The starting design is a 69-residue minibinder against bacterial TsaE, a tRNA threonylcarbamoyladenosine biosynthesis protein. All structures and outcomes here come from model predictions, not experiments.

Target sequence: MVFPASIESGSVSDTENAGKMLGEYLLSAGENDAFIALYGDLGAGKTAFVRGLAEVLTPGAPVCSPTYTVVNEYRGKSGRRLCHFDMYRIADDDDLYSIGFYDYSGCIMAAEWCEKIPFALPDDYFRVTIRKTGENDRKITIERIRGTLRETF

Starting design: MKFETVIRRKIDEDSPYEDIINYAFDENGEFLYYVINRYALPPRRREPLSPRQERRRRRRRRRFRRREQ

Predicted starting complex, target first:
Amino acid sequence: MVFPASIESGSVSDTENAGKMLGEYLLSAGENDAFIALYGDLGAGKTAFVRGLAEVLTPGAPVCSPTYTVVNEYRGKSGRRLCHFDMYRIADDDDLYSIGFYDYSGCIMAAEWCEKIPFALPDDYFRVTIRKTGENDRKITIERIRGTLRETF
Amino acid sequence: MKFETVIRRKIDEDSPYEDIINYAFDENGEFLYYVINRYALPPRRREPLSPRQERRRRRRRRRFRRREQ
């Protein structure tokens, strides 16, 4: 997988497959500590994308949207951890601190509604944007973002 | 499928939370996965962070931003 990636989706299954593709990349690259920032309106498919990640990273674990929880963490037989955040109700850094957000390490973090937390993004992360282009159609963009002061690869 | 539930609380912080951990096993007793659902709890009192707590908070944010520290 080469970044940036652009994926056309015509279904929930296509959106889940896009999440699988990123998950497969993370496995093949040996990355067990990464941040995946998800952007998109309500119903764009962010949770479906996370389900696709989980099919690869934590197979068998039942992913669902956090409703009253702020974090759902999944771990399968492989020992890989997928930490699923929903930032919809986060108003500021105090809220993030209250849920232990900054203490997560050694895991793949997938955060929905990252529009709410621009101040908290790490220097190196994946930006996943899901844009509605039709009733059942989405354009999914996956970018690898590096800090502005990083000069070398 | 068999489930075991553990409750874990962080109560010694100004930002307490409760984790509900469900372990899943197959019919042979082999581990399958776990799920941790985290719930924020109300603080015991609403107080500003002390200078020491503020320094610790800033350090944690800096380490998180770098993800290699």
């Amino acid at each position: 997988m080469v970044f940036p990636a652009s994926i056309e989706s015509g279904s929930v299954s296509d959106t889940e497959n896009a999440g699988k593709m990123l998950g497969e990349y993370l496995l093949s690259a040996g990355e067990n500590d990464a941040f995946i920032a998800l952007y998109g309106d309500l119903g764009a498919g962010k949770t479906a994308f996370v389900r696709g990640l989980a099919e690869v990273l934590t197979p068998g674990a039942p992913v669902c949207s956090p409703t009253y929880t702020v974090v759902n963490e999944y771990r399968g037989k492989s020992g890989r951890r997928l930490c699923h955040f929903d930032m919809y109700r986060i108003a500021d850094d105090d809220d993030l601190y209250s849920i232990g957000f900054y203490d997560y390490s050694g895991c793949i973090m997938a955060a929905e509604w990252c529009e709410k937390i621009p101040f908290a993004l790490p220097d190196d992360y994946f930006r996943v944007t899901i844009r509605k282009t039709g009733e059942n159609d989405r354009k999914i963009t996956i970018e690898r973002i590096r800090g502005t002061l990083r000069e070398t690869f | 499928m068999k489930f075991e539930t553990v409750i874990r609380r962080k109560i010694d912080e100004d930002s307490p939370y409760e984790d509900i951990i469900n372990y899943a096993f197959d019919e042979n007793g082999e581990f399958l996965y776990y799920v941790i659902n985290r719930y924020a709890l109300p603080p015991r009192r609403r107080e500003p962070l002390s200078p020491r707590q503020e320094r610790r908070r800033r350090r944690r944010r800096r380490r998180f931003r770098r993800r290699e520290q």

The binder's third strand, around Y33 to Y39, pairs with the target strand running from V70 to R75. Its helix sets arginines against target aspartates and rests F64 among target F35, F101, Y102, M109 and P122. Each design below is compared with the reference, the best design so far, initially this one.

## Position 60

What does R60->M do in the binder's helix? The predicted effect is neutral. A salt bridge with target D103 becomes a packing contact with the same residue, suggesting that this charge pair is dispensable.

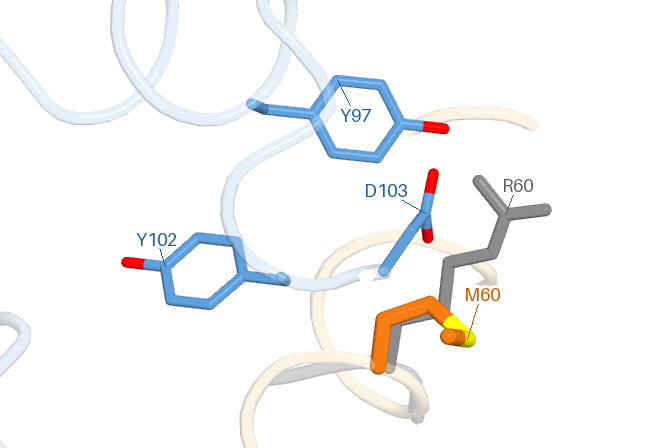
R60->M near target Y97, Y102 and D103, with the old side chain gray, the new one orange and target residues blue. Here and below, any dashes link polar atoms that lie close in one sampled model; the text follows the consensus of the predictions, so the two can differ.

## Position 64

How does F64->K, in the same helix, fare? It is computed to be unfavorable. The ring lies among target F35, F101, Y102, M109 and P122, whereas lysine only grazes Y102, and the pose shifts. A charged, flexible side chain is probably a poor match for this hydrophobic patch.

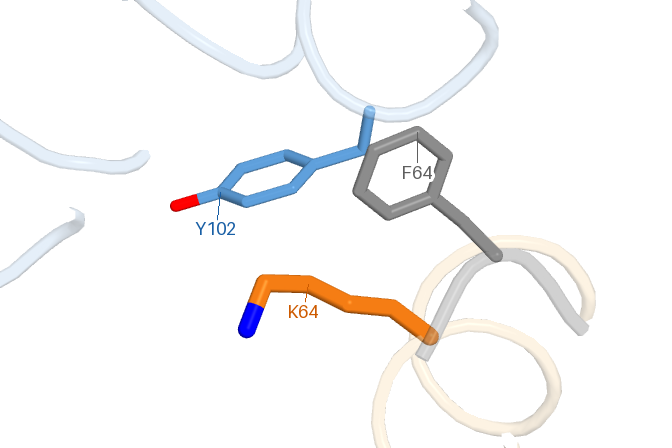
F64->K near target Y102, with the old binder overlaid on the new pose.

## Position 13

Does the loop substitution E13->D matter? The prediction is essentially unchanged. Neither acidic side chain keeps a steady contact with the target.

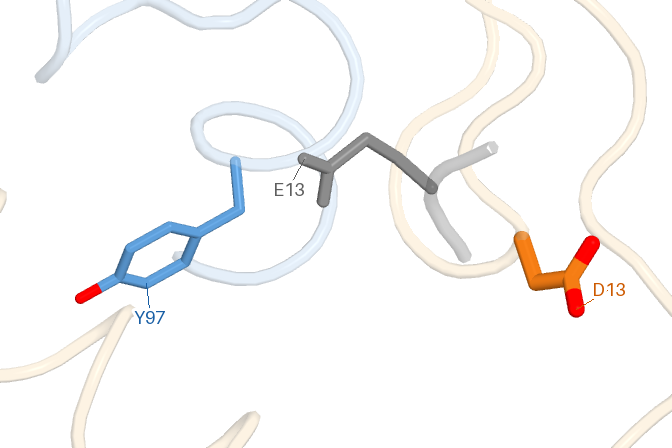
E13->D with target Y97.

## Position 33, leucine

What follows from Y33->L in the binder's third strand? The computed effect is negligible. Tyrosine covers target G60, A61 and P62, while leucine reaches only G60, and binder Y34 loses side-chain contact with target E73. A smaller hydrophobic residue apparently suffices.

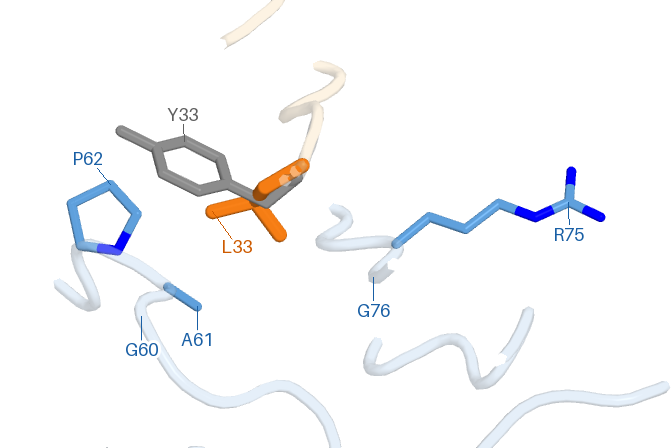
Y33->L beside target G60, A61, P62, R75 and G76.

## Position 33, aspartate

And Y33->D? The predicted effect is negative. The model can no longer place the binder with confidence, so the new contacts are unknown. Since leucine is tolerated, the likely problem is putting a short, charged group against the largely nonpolar target G60, A61 and P62.

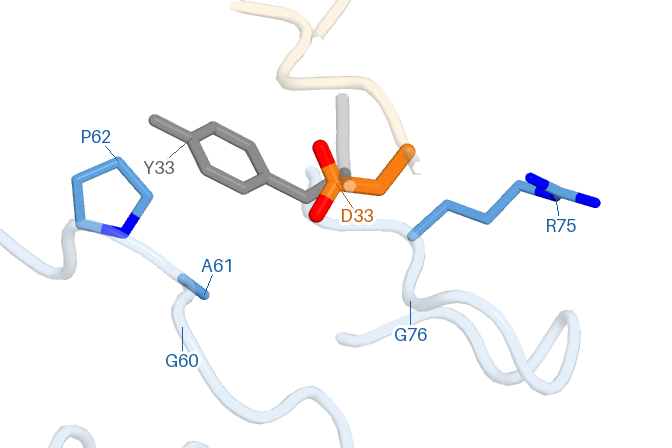
Y33->D beside target G60, A61, P62, R75 and G76.

## Position 37

What about N37->S, further along that strand? It is computed to make little difference. Serine, also small and polar, preserves both the packing against target T69 and the hydrogen bond to N72.

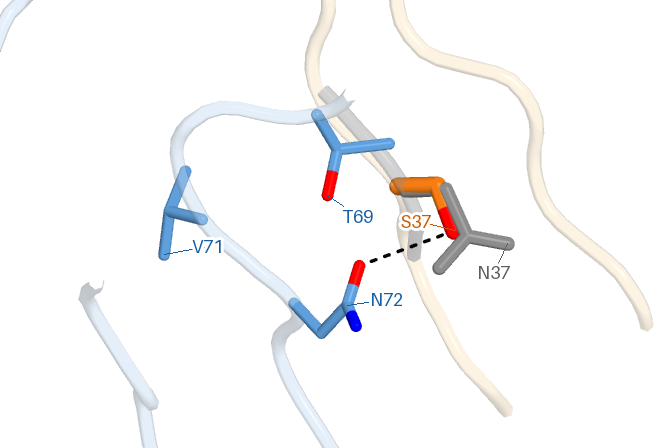
N37->S with target T69, V71 and N72.

## Positions 39 and 67

How does Y39->E + R67->K, in the strand and the binder's tail, compare? The pair is computed to be unfavorable. Glutamate still lies against target Y68 and T69, but lysine loses arginine's salt bridge with D33 and its packing against P122. Binder E54 also ends up near the like-charged target D94. Neither substitution can be blamed individually.

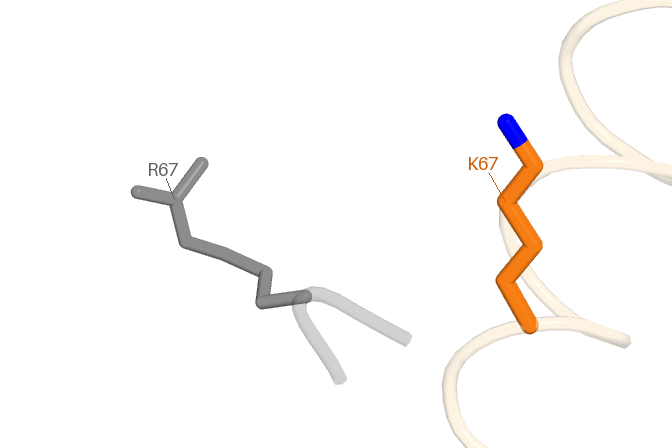
R67->K, with the old binder overlaid on the new pose and no target residue near enough to draw.

## Position 67

What does R67->Q do alone? The predicted effect is neutral. Glutamine gives up the salt bridge with target D33, but stays against P122 and adds packing and a hydrogen bond to the backbone of D124. These contacts may compensate for the lost charge.

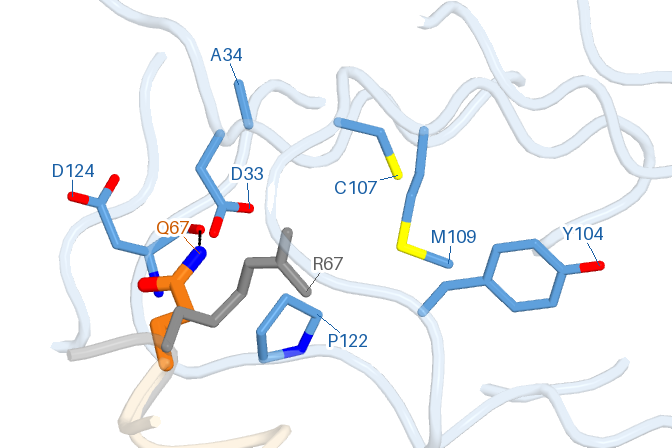
R67->Q among target D33, A34, Y104, C107, M109, P122 and D124.

## Positions 43 and 68

What comes of two loop substitutions, P43->R + E68->Q? The predicted effect is positive, and this design becomes the reference. Neither original residue has a steady target contact. R43 forms a salt bridge with target D95 and hydrogen bonds to S98 and the D94 backbone, while Q68 brushes D33. Both substitutions make the binder less negative near acidic residues, which plausibly helps, but their contributions cannot be separated.

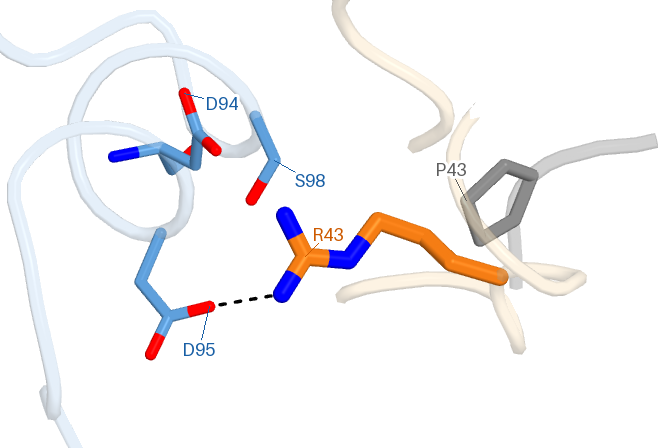
P43->R near target D94, D95 and S98, with the old binder overlaid on the new pose.

## Positions 43 and 57

How does R43->S + R57->M, in the loop and helix, fare? It is computed to be unfavorable. Serine loses the contacts with target D94, D95 and S98. Methionine packs against D93 and Y97 but cannot retain the salt bridge with D94. Removing two positive charges from this acidic helix's surroundings is a likely cause, though either could dominate.

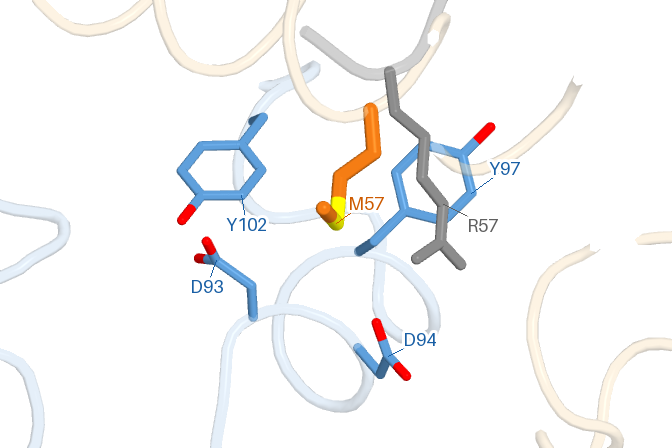
R57->M beside target D93, D94, Y97 and Y102.

## Position 16

What does P16->N do in the binder's second strand? The predicted effect is strongly positive, giving a new reference. Proline merely rests against target S98, whereas asparagine makes a backbone-to-backbone hydrogen bond with it, even as binder S15 loosens its contacts. Proline has no backbone NH to donate, so the gain may owe more to removing it than to asparagine's side chain.

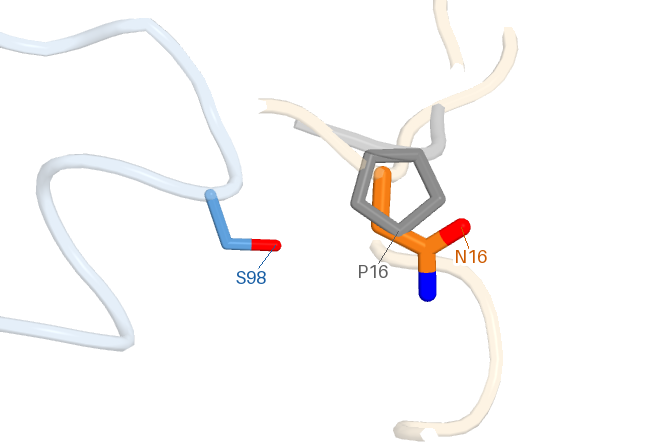
P16->N beside target S98.

## Position 65

Does R65->L, near the end of the binder's helix, matter? The computed outcome hardly moves. Leucine trades a hydrogen bond to the backbone of target F119 for packing against A120. The main-chain hydrogen bond with D123 survives, which may explain the tolerance.

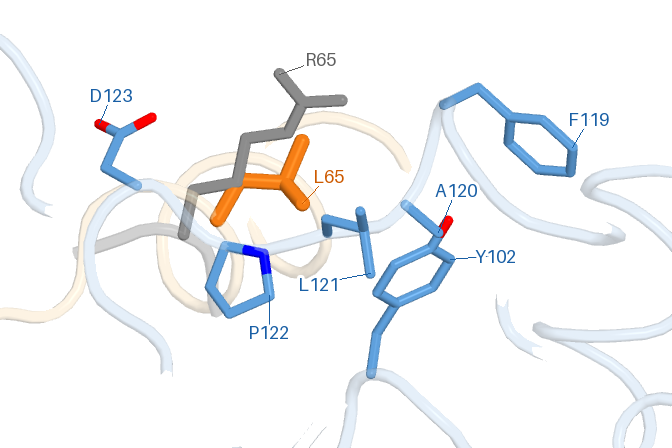
R65->L with target Y102 and F119 through D123.

## Position 15

What happens with S15->F in the second strand? It is computed to be favorable and joins the reference. Serine only skims target Y97 and S98, while phenylalanine packs against G100 and D103. Glycine's lack of a side chain probably leaves room for the ring. Binder R38 and R60 also gain contacts nearby.

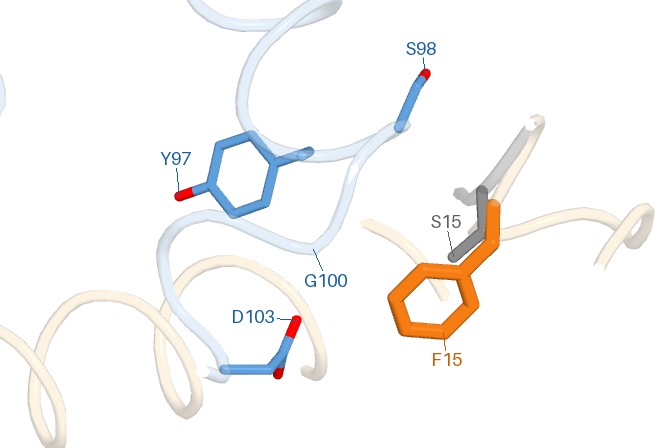
S15->F near target Y97, S98, G100 and D103.

## Positions 30 and 32

How does E30->D + L32->I, in a loop and the third strand, compare? The predicted effect is neutral. Binder position 30 has no steady contact either way, and isoleucine, like leucine, only brushes target R75, G76 and K77.

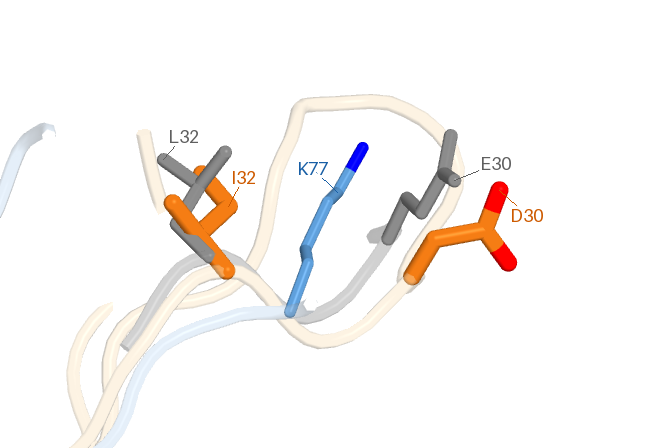
E30->D + L32->I with target K77.

## Positions 14 and 38

What results from D14->Q + R38->Y, in a loop and the third strand? The pair is computed to be strongly unfavorable. Binder position 14 remains in marginal contact with target Y97 and S98. Tyrosine keeps the backbone pairing with V70 and V71 and gains a hydrogen bond to E73, but loses arginine's hydrogen bonds to Y104 and the I99 backbone. That loss is the likelier cause, although it is not isolated.

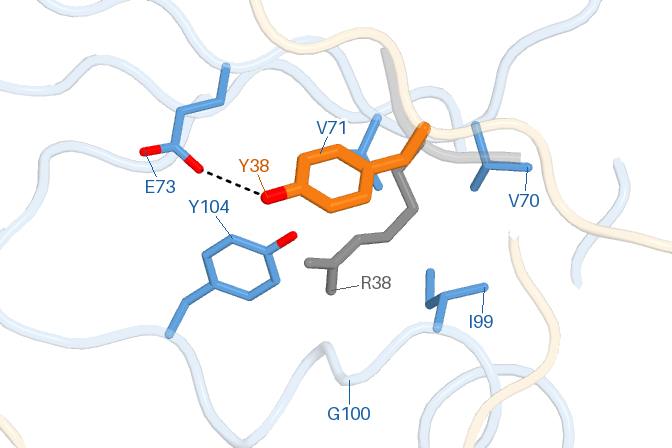
R38->Y among target V70, V71, E73, I99, G100 and Y104.

## Positions 38 and 67

And R38->F + R67->K? The predicted effect is strongly negative. Phenylalanine packs against target V71 and I99, but the hydrogen bonds to I99, Y104 and V70 disappear. Lysine keeps the D33 salt bridge while losing C107, M109 and P122. Both may contribute, but two large setbacks involving aromatics at position 38 suggest that arginine's long reach and hydrogen bonding matter.

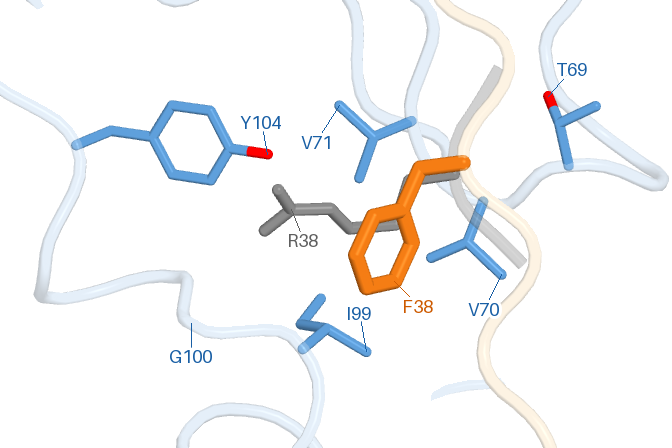
R38->F among target T69, V70, V71, I99, G100 and Y104.

## Position 69

What does Q69->R do at the binder's C-terminus? The prediction stays about level. Packing and a hydrogen bond with target D124 give way to a salt bridge with D123, while binder R46 loses one with D94. The exchanges may cancel out.

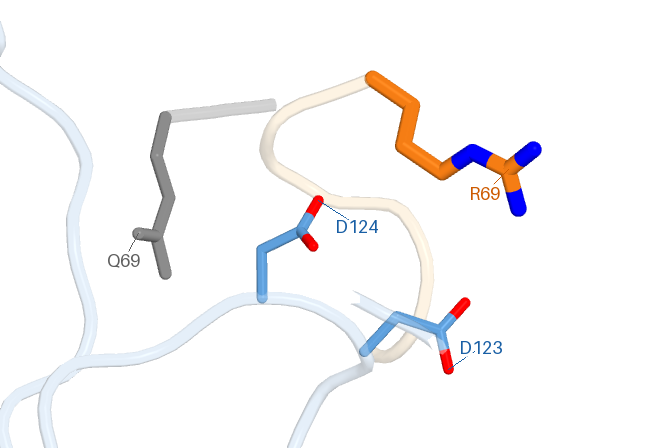
Q69->R near target D123 and D124, with the old binder overlaid on the new pose.

## What the target wants

The best design carries S15->F + P16->N + P43->R + E68->Q. It is computed to be far more favorable than the start, with a confidently predicted interface.

Final design: MKFETVIRRKIDEDFNYEDIINYAFDENGEFLYYVINRYALPRRRREPLSPRQERRRRRRRRRFRRRQQ

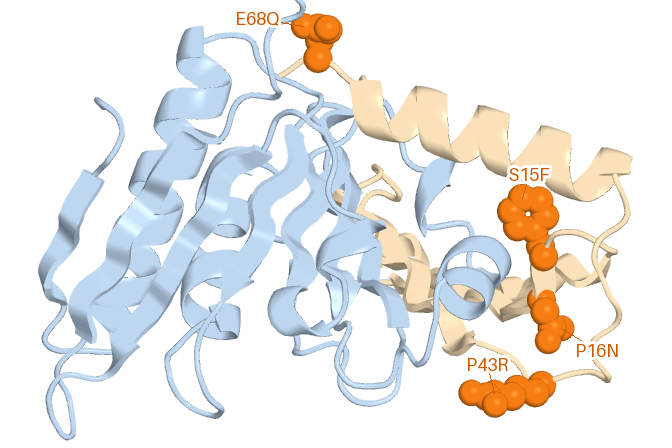
The final complex, with the target pale blue, the binder pale orange and side chains that differ from the start as orange spheres.

The predictions favor a binder strand paired with target V70 to R75, with a hydrophobic residue at binder position 33 and a small polar one at 37. Arginine at 38, hydrogen bonding to target I99 and Y104, appears especially valuable. In the second strand, they favor phenylalanine at 15 against target G100 and D103, and a residue at 16 whose backbone can bond to S98. In the helix, they favor phenylalanine at 64 on the hydrophobic patch.

Positive charge facing target D93 to D95 also seems to help. Binder R46, R57 and R61 supply those salt bridges in the final model, where R43 is no longer among the main contacts. Positions 60, 65, 67 and 69 each tolerate a different kind of side chain, so salt bridges are not equally valuable everywhere.

The predictions argue against proline at 16, aspartate at 33 and lysine at 64. On the evidence of paired substitutions only, they also discourage aromatics at 38, removing the arginines at 43 and 57 together, and combining glutamate at 39 with lysine at 67.